# Mutations in a minibinder against a Ferrimonas DUF3016 protein

The target was a DUF3016 domain-containing protein from Ferrimonas. Its binding site consisted mostly of loops, with some strand and helix, and mixed charged with hydrophobic side chains.

Target sequence: MRVFAWLMVLVMSPMVSAAGGDDQQWPTQDGPVTVVWQSPDDYRDVRASSGRQDRYENHVFATLGKEFQKRLQPTLAEGETLTIVVTDLDLAGDVRPSFGAAANDIRVVKSIYPPGINFQWTLKGADGKAIASDSVEIRELNFENTASKMRYQSEALHYELRMIERWVDRDLPEKLASR

Starting 70-residue binder: MRKTIEEARKEFLEYLEIQRKKSDFLIRLEEKGKDPDEVRELLKMLAERMKEDYRDYMKFVEEEIRRERQ

All structures and binding effects described here were computed, not measured. Each variant was built on and compared with the baseline, the best design up to that point. Mutated residues belong to the binder, and their contact partners to the target.

## 1. Position 21

Glutamate was put in place of Lys21, a first-helix residue that hydrogen-bonded to the target's Tyr43 backbone and lay against Arg44. There was reason to expect weaker binding. No reliable pose emerged, possibly because nearby target aspartates repelled the acid.

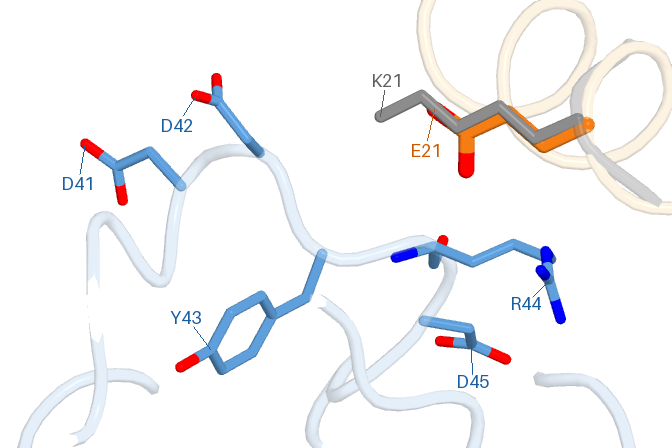
Glutamate (orange) in place of Lys21 (gray), laid onto the baseline pose beside target residues Asp41 to Asp45 (blue). The close-ups each come from a single predicted structure, whose polar contacts are dashed; the description keeps to bonds found in a majority of the models.

## 2. Position 22

Alanine was tried in place of first-helix Lys22, which formed salt bridges with target Asp45, Asp90 and Asp94 and hydrogen-bonded to the Gly93 backbone. The variant was predicted to underperform the baseline. Its placement was uncertain, plausibly because a methyl group could not compensate the clustered negative charges.

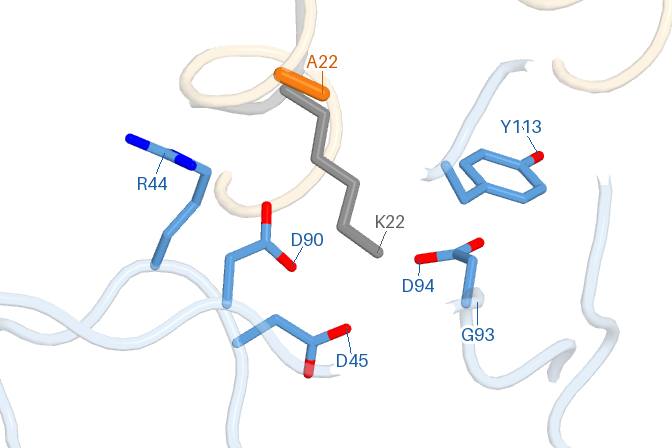
Alanine in place of Lys22, laid onto the baseline pose near target Asp45, Asp90 and Asp94.

## 3. Position 14

This variant had aspartate in place of first-helix Glu14, a salt-bridge partner of target Arg47. Modelled binding was essentially unaltered, and the baseline stood. The shorter acid made no lasting contact, suggesting that this bridge contributed little.

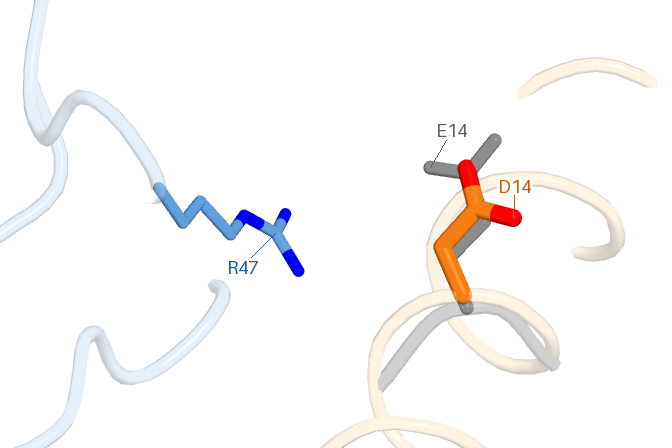
Aspartate in place of Glu14, with target Arg47.

## 4. Position 21

Aspartate was put in place of Lys21, which touched target Tyr43 and Arg44. For predicted binding, the mutation was detrimental. As with glutamate, no dependable pose was found, consistent with this acidic stretch disfavoring negative charge.

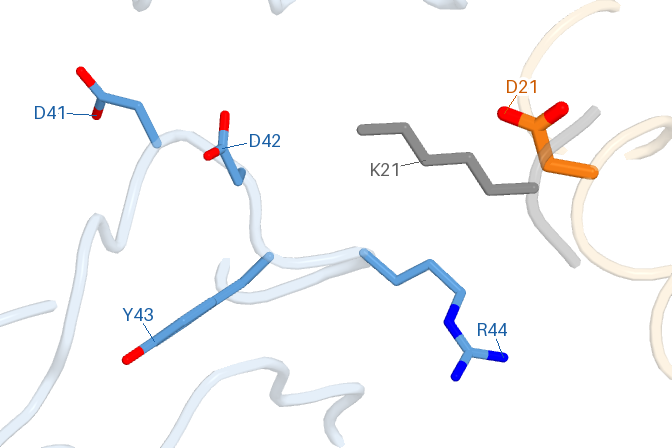
Aspartate in place of Lys21, with target Asp41, Asp42, Tyr43 and Arg44.

## 5. Position 28

Phenylalanine was tried in place of first-helix Arg28, which sat near the like charges of target Arg44 and Arg139. Modelled with the target, the variant seemed a weaker binder. It could not be placed reliably, and the contacts did not explain why removing an apparent repulsion hurt.

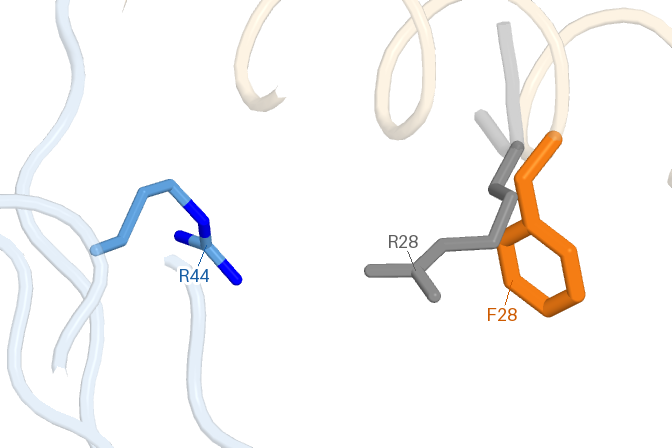
Phenylalanine in place of Arg28, laid onto the baseline pose near target Arg44.

## 6. Position 39

This variant had isoleucine in place of Val39, a second-helix residue without a persistent target contact. There was reason to expect stronger binding, and it became the baseline.

Ile39 only grazed target Arg139. Elsewhere, binder Lys21 gained a hydrogen bond to the target's Asp41 backbone, binder Arg28 no longer neighbored the two target arginines, and binder Phe25 lost target Pro114. The extra carbon may have acted indirectly, by adjusting how the helices sat.

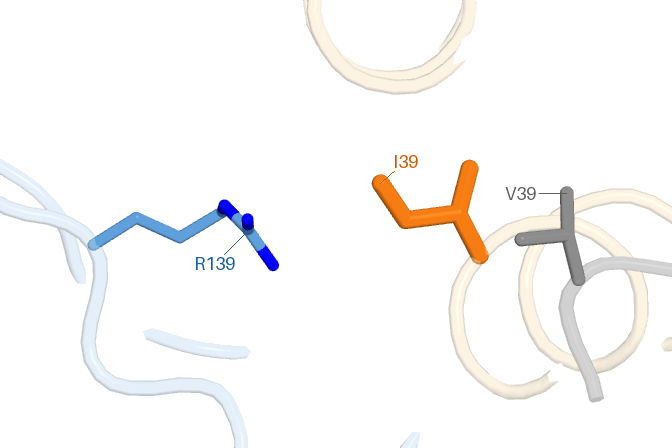
Isoleucine in place of Val39, with target Arg139.

## 7. Positions 19 and 25

Two first-helix mutations were combined: isoleucine in place of Gln19 and aspartate in place of Phe25. Gln19 had hydrogen-bonded to target Asp94, while Phe25 rested against Arg44, Glu137 and Arg139. The variant was predicted to fall far below the baseline. No trustworthy pose remained; losing the hydrogen bond, the aromatic packing or both could have been responsible.

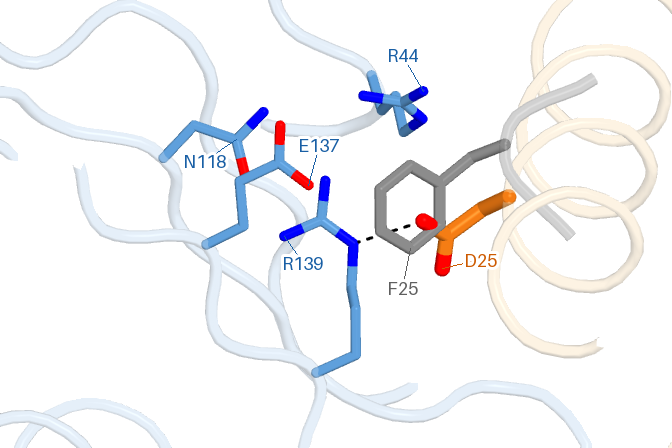
Aspartate in place of Phe25, with target Arg44, Asn118, Glu137 and Arg139.

## 8. Position 42

Methionine was put in place of second-helix Leu42, which contacted target Ile112. The model indicated improved binding, and the mutation was kept. Met42 retained Ile112 and also reached Pro114, so its longer, flexible side chain probably covered this hydrophobic patch better.

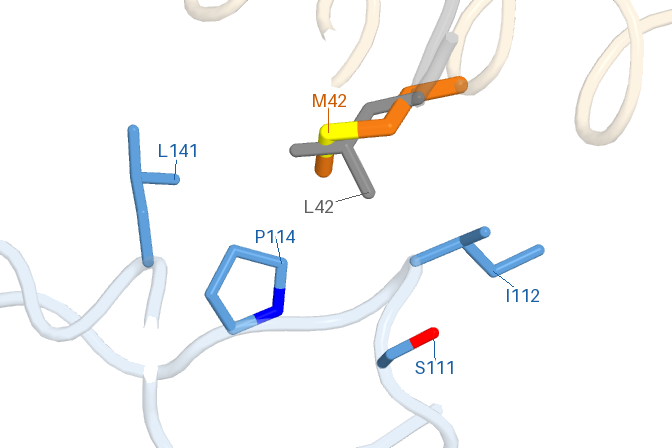
Methionine in place of Leu42, with target Ile112, Pro114 and Leu141.

## 9. Position 60

Histidine was tried in place of second-helix Phe60, which lay against target Phe99. For predicted binding, the mutation was beneficial, and it joined the baseline. His60 kept the same partner, so the contacts left the gain unexplained, although a smaller, more polar ring evidently sufficed.

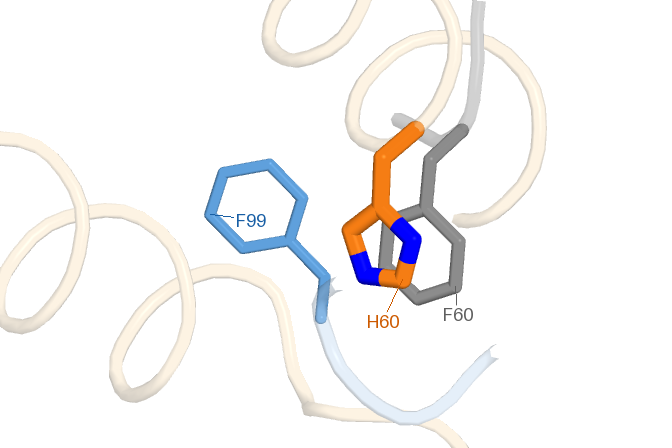
Histidine in place of Phe60, with target Phe99.

## 10. Positions 25 and 62

This variant had tyrosine in place of Phe25 and arginine in place of second-helix Glu62. Phe25 had touched target Arg44 and Arg139, whereas Glu62 had no regular partner. In the modelled complex, the variant seemed a stronger binder, and both mutations were carried forward.

Tyr25 kept Arg44 and exchanged Arg139 for packing and a hydrogen bond with Glu137, while Arg62 made no lasting contact. Binder Lys21 and Glu38 gained contacts with target Asp42 and Leu141, respectively. The new hydroxyl was a plausible contributor, but neither mutation was tested alone.

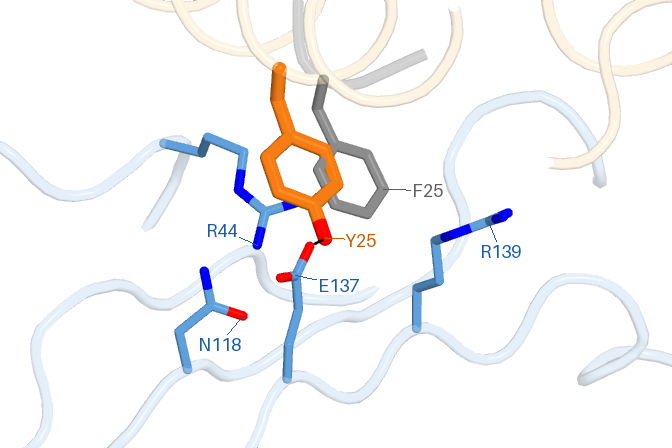
Tyrosine in place of Phe25, with target Arg44, Asn118, Glu137 and Arg139.

## 11. Position 35

Serine was put in place of Asp35, which formed a salt bridge from the loop between the helices to target Arg139. There was reason to expect much weaker binding. Ser35 had no stable partner, and binder Tyr15 lost target Asp94 and Arg96, despite some added packing elsewhere. The bridge may have helped hold the whole binder in position.

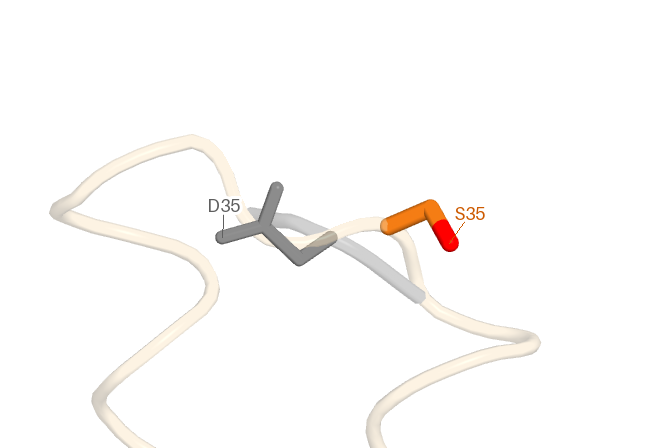
Serine in place of Asp35, with the baseline binder laid onto the new pose and no target residue near enough to draw.

## 12. Position 34

Valine was tried in place of loop residue Lys34, which only brushed target Arg139. The variant was predicted to underperform the baseline by a wide margin. Val34 lightly touched Leu141, and binder Tyr15 again lost target Asp94 and Arg96. So marginal a contact hardly explained the drop; the β-branched side chain perhaps reshaped the loop.

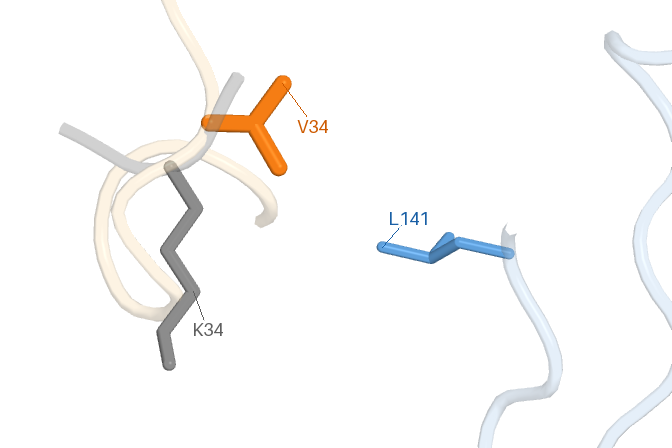
Valine in place of Lys34, with target Leu141 and the baseline binder laid onto the new pose.

## 13. Position 22

This variant had isoleucine in place of Lys22, the partner of target Asp45, Asp90, Asp94 and Gly93. Modelled binding was severely impaired, and no reliable pose was obtained. Together with the alanine result, this suggested that the pocket needed the charged amine, for which hydrophobic bulk was no substitute.

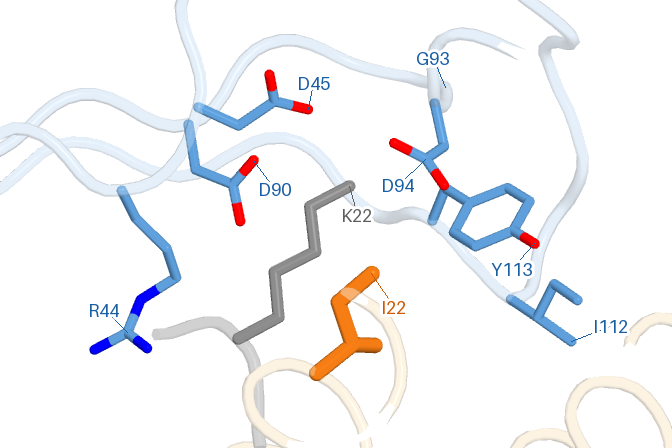
Isoleucine in place of Lys22, with target Asp45, Asp90, Gly93 and Asp94.

## 14. Positions 11 and 34

Lysine in place of first-helix Glu11 was combined with valine in place of Lys34. Glu11 had formed a salt bridge with target Arg47, touched Pro97 and Phe99, and sat near the like charge of Asp105; Lys34 had brushed Arg139. For predicted binding, the pair was strongly detrimental.

Lys11 kept the packing and traded Arg47 for a salt bridge to Asp105 and a hydrogen bond to the Ser98 backbone. Val34 grazed Leu141, binder Lys3 lost target Phe99, and binder Tyr15 lost its bond to target Asp94. Valine alone had already caused a large predicted loss, so the effect of Lys11 remained unresolved.

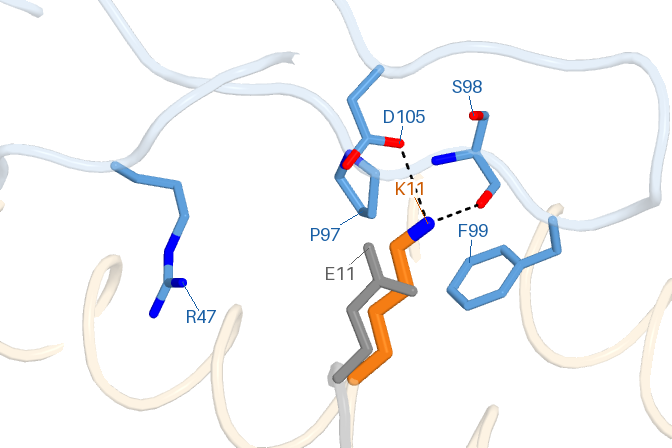
Lysine in place of Glu11, with target Arg47, Pro97, Ser98, Phe99 and Asp105.

## 15. Position 18

Glutamate was put in place of first-helix Ile18, which rested on target Asp45 and Arg47. Modelled with the target, the variant seemed a far weaker binder and had no dependable pose. It probably sacrificed nonpolar packing while bringing negative charge close to Asp45 and Asp94.

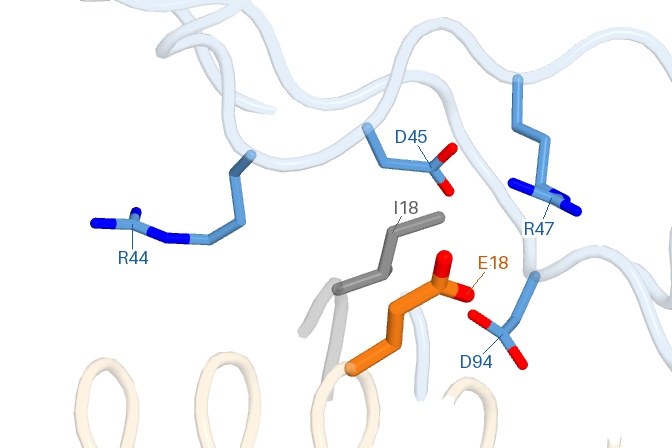
Glutamate in place of Ile18, with target Arg44, Asp45, Arg47 and Asp94.

## The final design and the target's preferences

The best design was variant 10, carrying Tyr25, Ile39, Met42, His60 and Arg62. Its interface was modelled with confidence, and it was predicted to bind far better than the starting design.

Final sequence: MRKTIEEARKEFLEYLEIQRKKSDYLIRLEEKGKDPDEIREMLKMLAERMKEDYRDYMKHVREEIRRERQ

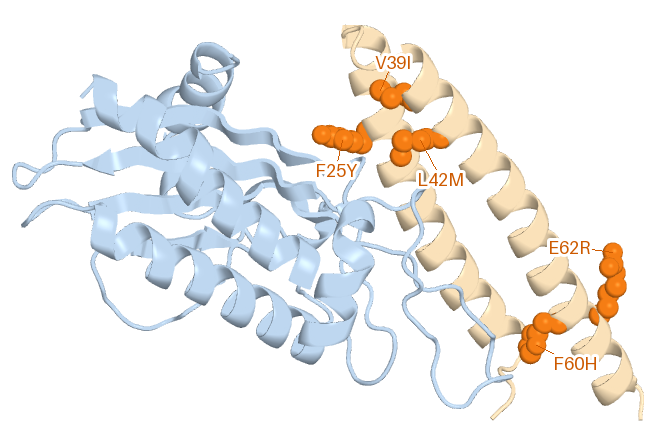
The final complex, with the target pale blue, the binder pale orange and the mutated side chains as orange spheres.

Along the binder's first helix, the predictions favored Lys22 in the target's aspartate cluster, flanked by nonpolar Ile18 and by Lys21 bonding to the target backbone. They also favored Tyr25 facing target Glu137, though only as tested with Arg62. In the loop they favored Lys34 and an acid at 35 to meet target Arg139. In the second helix they favored Ile39, methionine at 42 over the target's Ile112–Pro114 patch, and histidine at 60 against target Phe99.

Binder Glu52, Asp53 and Asp56 paired with target Arg96, and binder Phe12 and Tyr57 lay against target Phe99 in both the starting and final models, but these went untested. The predictions argued against acids at binder positions 18 and 21, nonpolar residues at 22, phenylalanine at 28, valine at 34, serine at 35, and the combination of Ile19 with Asp25.